Interviewer: What is the target?

Designer: Holo-[acyl-carrier-protein] synthase from Bacillota, the enzyme that attaches the phosphopantetheine arm to acyl carrier protein. The site combines several helices with a neighbouring loop.

Interviewer: The target's sequence is MYKIGVDMTTVSRIEKSSEKPNFLAHVFTQRELDAFYHRDKPKFASLAANFAAKEAFSKALGTGIRAFGFNDVEILRDELGAPYFNFYGKAAEIVSLGGYSAQVSLSHEGDTAIAMVLLEKTKNIINL

The starting binder, a 112-residue nanobody, is EVQLVESGGGLVQAGGSLRLSCVASGISIADTLTAWYRQPPGNERDWVATIDGDTTEYADSVKGRFTVSRDNAKNTLYLQMNSLEPEDTATYYCWDKEEMIWGQGTLVTVSS

Here is the predicted structure of the unmutated complex.
Amino acid sequence: MYKIGVDMTTVSRIEKSSEKPNFLAHVFTQRELDAFYHRDKPKFASLAANFAAKEAFSKALGTGIRAFGFNDVEILRDELGAPYFNFYGKAAEIVSLGGYSAQVSLSHEGDTAIAMVLLEKTKNIINL
Amino acid sequence: EVQLVESGGGLVQAGGSLRLSCVASGISIADTLTAWYRQPPGNERDWVATIDGDTTEYADSVKGRFTVSRDNAKNTLYLQMNSLEPEDTATYYCWDKEEMIWGQGTLVTVSS
């Protein structure tokens, strides 16, 4: 069984909101922030894509339990630059108990970032 | 220019009730997803409730005790909190998805 969520985020909106105290820290984990600063400025396109991924994950769950904060869902990049999820707290419980594997694809163009999340619920393997 | 302002917090005894308000200015909240979050002392900001059109959703820890509502004429989001427990002690924030903004927060303290 597959579930899909899609969300878009305006890059300039993330940048404007970041001018307010503590906005970035309440929306992104410290590892996300550490990964997406270059010298003295956040990589807002990357952060906007990560935000879209958090929203897309929530959409993919559908009418499921929403018992987690923004920082229970973390998106990083592997050595090849591919996005991947880490889950914490209640989000980790939902993913584990639901038997989900989550994949994410990100893109941005101009002022728009988009994320697509695919949740696959593994079939029950016949007991050995 | 665009802002959300929460109010209605205070000190209340366990079992009591409070109603929080979030007044929006510079935007209309009528057709956007708006939500309440709370940040307990020394902890991260947790989701509490969402209203999106006619749909409402609640965290399990508050379901049955809290009610989110909206008055579009006043451009105001409400959180009715009943049967308060000490664990509900937190700074409560409203969030607007369209503008991606938080309010400044209102403190709720529930004494045992």

How does it sit?

Designer: Numbering is sequential along each chain, with no antibody scheme. In CDR3, the binder's W95 and M100 pack against a hydrophobic patch including target F51, while K97 forms a salt bridge with target E55. Framework Y37 and W102 meet target F70, R45 hydrogen-bonds to target H26, and W47 lies against target R66 and A67.

All structures and binding effects here are model predictions, and experiments might disagree. Each step is compared with the reference, the best design so far.

Interviewer: The first step is A59->S, K97->Y and E99->N. A59 has no steady contact, K97 pairs with target E55 near K59, and E99 grazes target R13 and S17. Does this hurt binding?

Designer: Yes, it is predicted to, and no reliable pose emerges. Losing the salt bridge may contribute, but the replacements can't be separated. The starting design stays the reference.

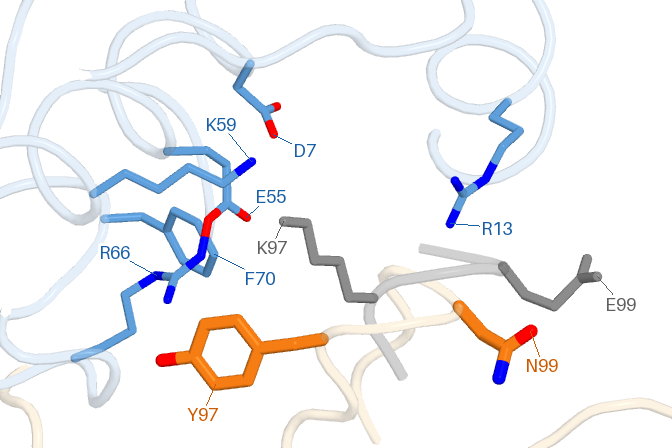
K97->Y and E99->N, with target R13, E55 and K59; old side chains are gray, new ones orange and target residues blue. Only one of the repeated predictions is pictured each time, with dashes for its possible hydrogen bonds; the text goes by what most predictions agree on, which may be fewer bonds.

Interviewer: Next come T34->N, K97->Y and M100->F. T34 makes no lasting contact, K97 has its salt bridge, and M100 packs against target T9, R13, I14 and F51. Is binding worse or better?

Designer: Far worse, by prediction, with no trustworthy pose. Two rigid rings may fit poorly where flexible chains lay.

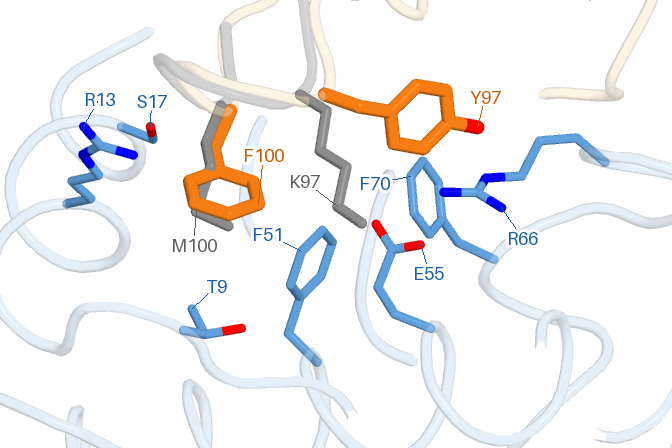
M100->F and K97->Y, with target R13, F51 and E55.

Interviewer: Take E98->P with E99->D. E98's backbone hydrogen-bonds to target R13, which E99 only brushes. How does the interaction change?

Designer: The modelled interaction is diminished, and the pose is uncertain. Proline restricts the backbone and could distort CDR3, though the shorter aspartate may matter too.

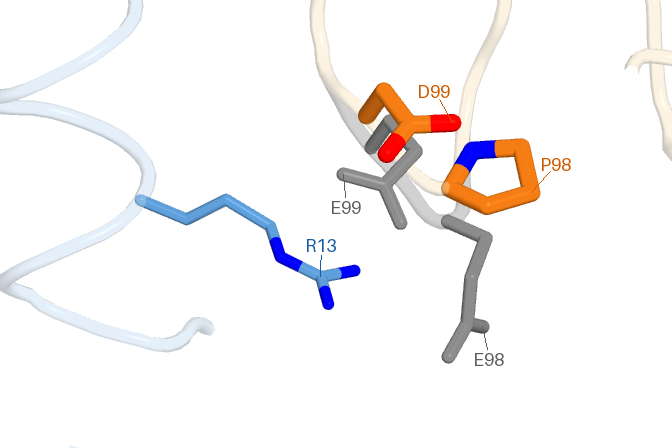
E98->P and E99->D, with target R13.

Interviewer: Does E98->Y alone, at that same backbone contact, gain or lose affinity?

Designer: It loses predicted affinity and yields no dependable pose. Tyrosine could in principle keep a backbone bond, so the contacts don't explain this.

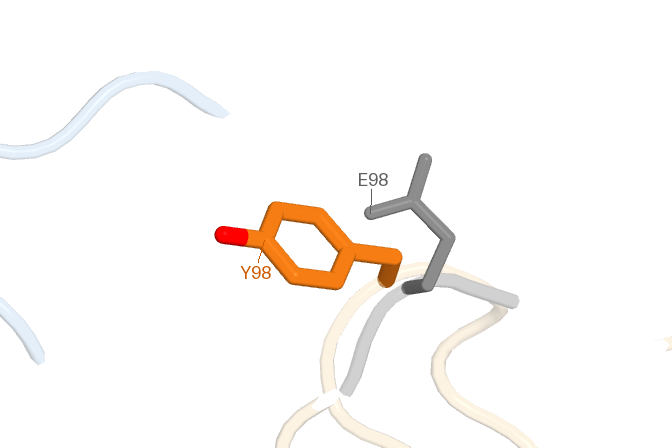
E98->Y laid onto the earlier design's pose, with no target residue close enough to draw.

Interviewer: K97->H changes the partner of target E55, and I101->V shortens a residue skimming target S17 and K20. What are they likely to do to binding?

Designer: Likely almost nothing, so the reference stands. H97 packs against target F51 and E55, and V101 against K20. New packing may offset the lost salt bridge, which evidently isn't indispensable in the model.

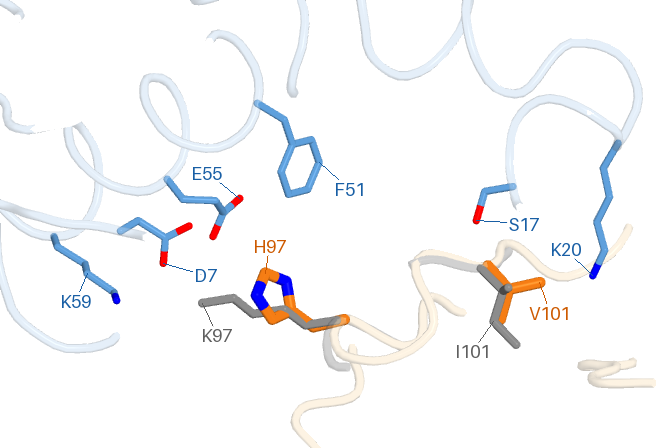
K97->H and I101->V, with target K20, F51 and E55.

Interviewer: Rate A59->V with E99->K. A59 has no regular partner, and E99 sits at the edge of target R13 and S17.

Designer: Very harmful, most likely, with no convincing pose. Lysine could repel R13, but valine's share is unknown.

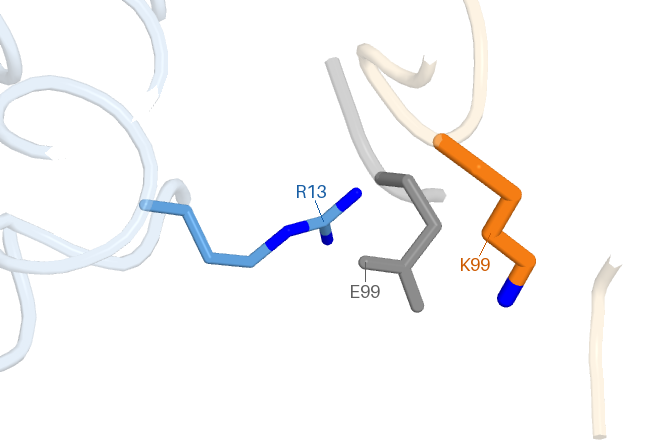
E99->K, with target R13.

Interviewer: A30->S and T32->S alter CDR1 residues without steady contacts, and M100->L alters the residue against target T9, R13, I14 and F51. Do they hurt binding?

Designer: No, predicted binding is essentially unchanged, and the reference stays. The serines find no partner. L100 trades target T9 for F23, keeping the other packing and the backbone hydrogen bond to S17. Leucine seems a fair substitute for methionine in this greasy pocket.

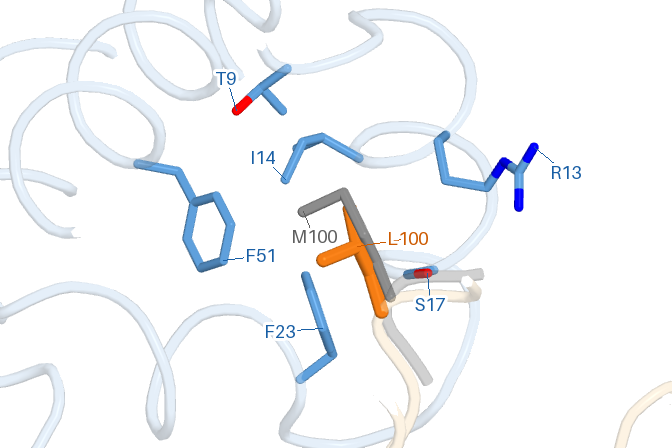
M100->L, with target R13, I14, F23 and F51.

Interviewer: Now L33->E and E98->R. L33 has no stable contact, and E98 has its backbone bond to target R13. Is binding worse or better?

Designer: Better in the model, and both enter the reference. E33 hydrogen-bonds to target R66's backbone, while R98 hardly reaches R13. The binder's T50 also bonds to R66's backbone, and W47 gains packing on target F68. A firmer hold on that loop is a plausible reason, though neither replacement is isolated.

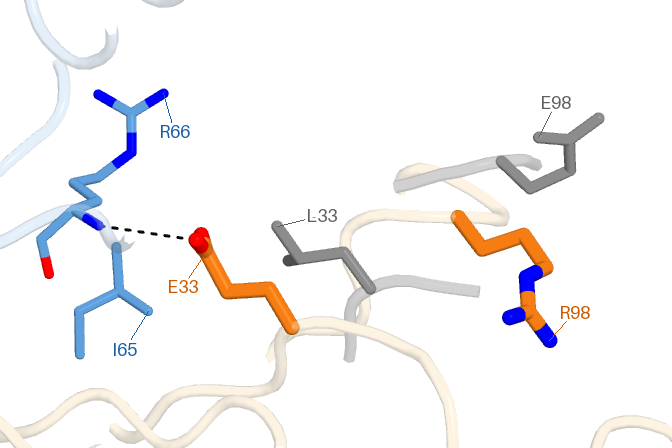
L33->E and E98->R, with target I65 and R66.

Interviewer: Consider E57->R and W95->Y. E57 now rests on target I65 and A67, and W95 on F23, F51 and F70. How does the interaction change?

Designer: It is predicted to be greatly diminished, with no credible pose. Tyrosine may underfill the aromatic patch, and arginine brings positive charge toward a loop that already carries R66.

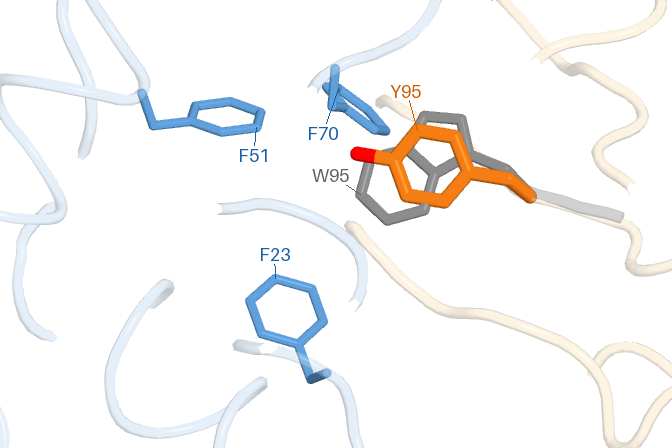
W95->Y laid onto the earlier design's pose, with target F23, F51 and F70.

Interviewer: Then D52->I, T55->V and E99->Y. D52 and T55 contact target I65, and E99 now forms a salt bridge with target R13. Does this variant gain or lose affinity?

Designer: It loses much of its computed affinity, and its placement is unresolved. Removing the salt bridge could matter. Greasier neighbours for I65 don't rescue this combination.

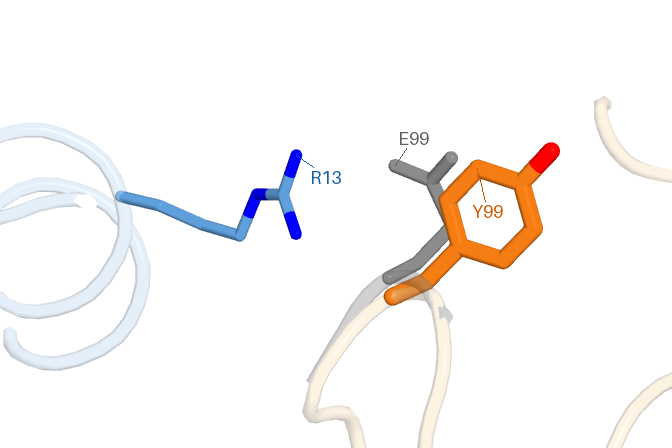
E99->Y, with target R13.

Interviewer: What are T50->W, T55->F and E57->V likely to do? All the old residues touch target I65; T50 also bonds to R66's backbone, and E57 touches A67.

Designer: Likely diminish binding sharply, with no reliable pose. Tryptophan removes T50's hydroxyl, and the large rings may crowd the loop.

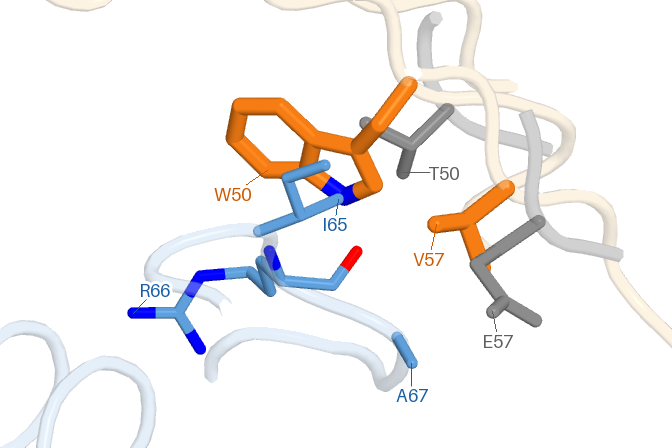
T50->W and E57->V, with target I65, R66 and A67.

Interviewer: Rate T34->N with D52->E. T34 has no steady contact, and D52 leans on target I65.

Designer: Beneficial, most likely, and both are carried forward. N34 still has no partner, and E52 only grazes target G64 and I65. The gains lie elsewhere: the binder's E33 forms a salt bridge with target R66, and Y37 packs on G69 and hydrogen-bonds to F70's backbone. The pair may reseat the binder. Since T34->N also appeared in an earlier losing step, that loss needn't have been its doing.

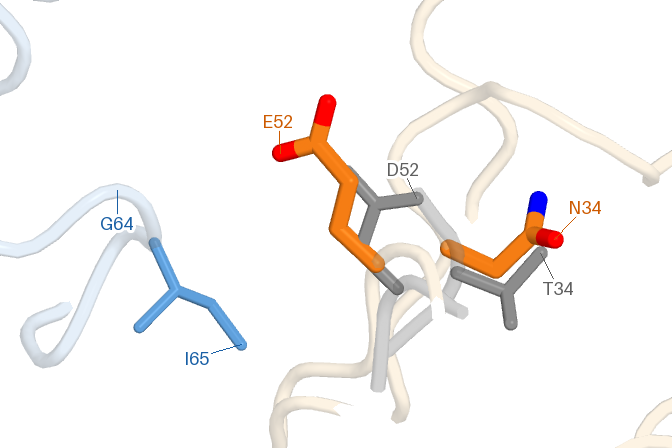
D52->E and T34->N, with target G64 and I65.

Interviewer: Next are E33->D, T56->Y and E57->M. E33 pairs with target R66, near E55; T56 brushes target I65; and E57 packs on I65 and A67. Do they hurt binding?

Designer: Yes, the prediction is far worse. D33 and Y56 hold no steady contact, and M57 just skims target T63 and G64. The binder's Y37 loses its new contacts, and W47 swaps target F68 for R66. Aspartate may be too short for the salt bridge, though any of these replacements could shift the pose.

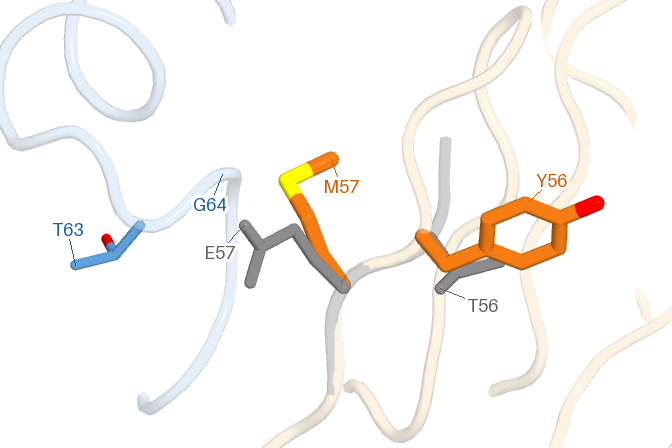
E57->M and T56->Y, with target T63 and G64 and the old binder laid onto the new pose.

Interviewer: I51 makes only glancing contact with target I65. Is binding worse or better with I51->Y?

Designer: Better, as computed, so Y51 joins the reference. It hardly touches I65 either, and the binder's T55 stops packing there. The contacts don't explain the gain; tyrosine might help shape CDR2.

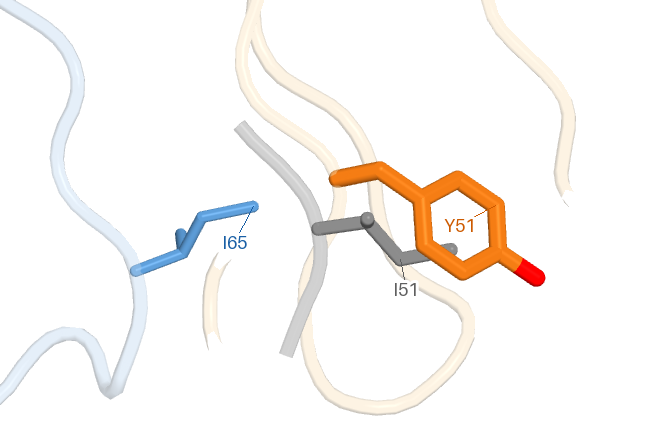
I51->Y, with target I65.

Interviewer: In this reference, E52 packs against target I65. How does E52->Y alter the interaction?

Designer: The predicted interaction is greatly diminished. Y52 still meets I65, and the binder's K97 gains packing on target E55, but Y37 loses its hydrogen bond to target F70. The ring may nudge the binder out of position, or the missing negative charge may matter.

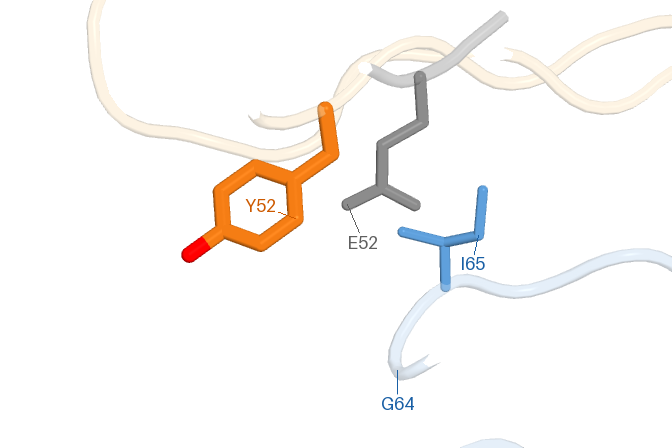
E52->Y, with target G64 and I65.

Interviewer: Does E57->V alone gain or lose affinity? The glutamate lies against target I65 and A67.

Designer: It loses affinity in the model. Valine keeps both contacts, and the binder's W95 gains packing on target F51. However, E33's salt bridge to target R66 goes, as does Y37's hold on G69 and F70, and K97 approaches the like-charged target K59. In this setting, valine seems to shift the wider interface.

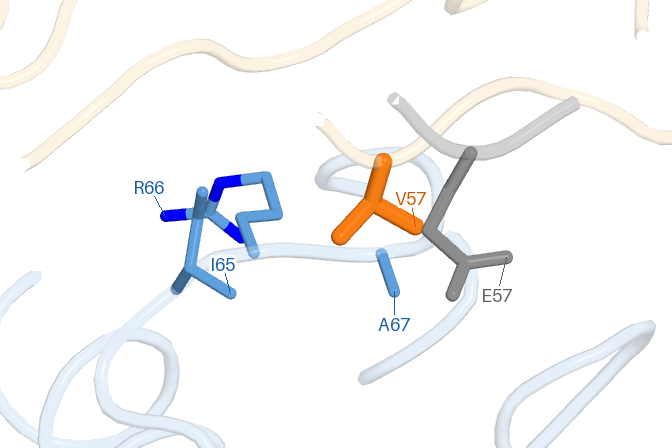
E57->V, with target I65, R66 and A67.

Interviewer: Now combine T56->S, E57->V and R98->S. T56 grazes target I65, E57 packs on I65 and A67, and R98 scarcely reaches target R13. What is that likely to do?

Designer: Likely enhance binding, making this the reference. S56 and V57 keep their predecessors' contacts, S98 restores the backbone hydrogen bond to target R13, and the binder's T55 packs on I65 again. Because valine alone was unfavorable, one or both serines appear to compensate for it or change how it fits.

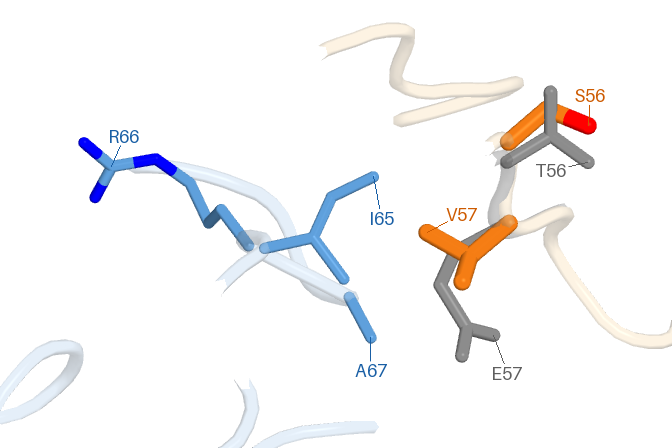
E57->V and T56->S, with target I65, R66 and A67.

Interviewer: Which design comes out best overall?

Designer: That one, with far better predicted binding than the start and a confidently modelled interface. It carries L33->E, T34->N, I51->Y, D52->E, T56->S, E57->V and E98->S.

Its sequence is EVQLVESGGGLVQAGGSLRLSCVASGISIADTENAWYRQPPGNERDWVATYEGDTSVYADSVKGRFTVSRDNAKNTLYLQMNSLEPEDTATYYCWDKSEMIWGQGTLVTVSS

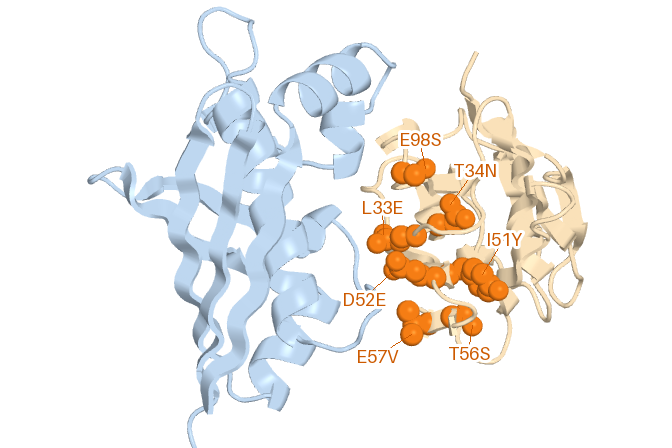
The final complex, target pale blue and binder pale orange, with side chains that differ from the start as orange spheres.

Interviewer: What does this target want from a binder?

Designer: The predictions favor hydrophobic cover for target F23, F51 and F70, supplied by the binder's W95, W102 and methionine, or possibly leucine, at 100. Around that, K97 pairs with target E55, S98's backbone bonds to R13, R45 holds A25 and H26, and D60 pairs with K90.

They also favor a close grip on the target's stretch from I65 to F70: glutamate at binder position 33 for R66, Y37 and T50 for backbone hydrogen bonds, W47 for packing, and modest side chains at 52, 55 and 57 around I65. Tyrosine at 51 is favored despite minimal contact.

Avoid tyrosine at binder positions 52 and 98, and valine at 57 without the accompanying serines. Be cautious about large rings at 50, 55, 97 or 100, and about replacing W95 or E99, although those changes were predicted to weaken binding only in combination with others.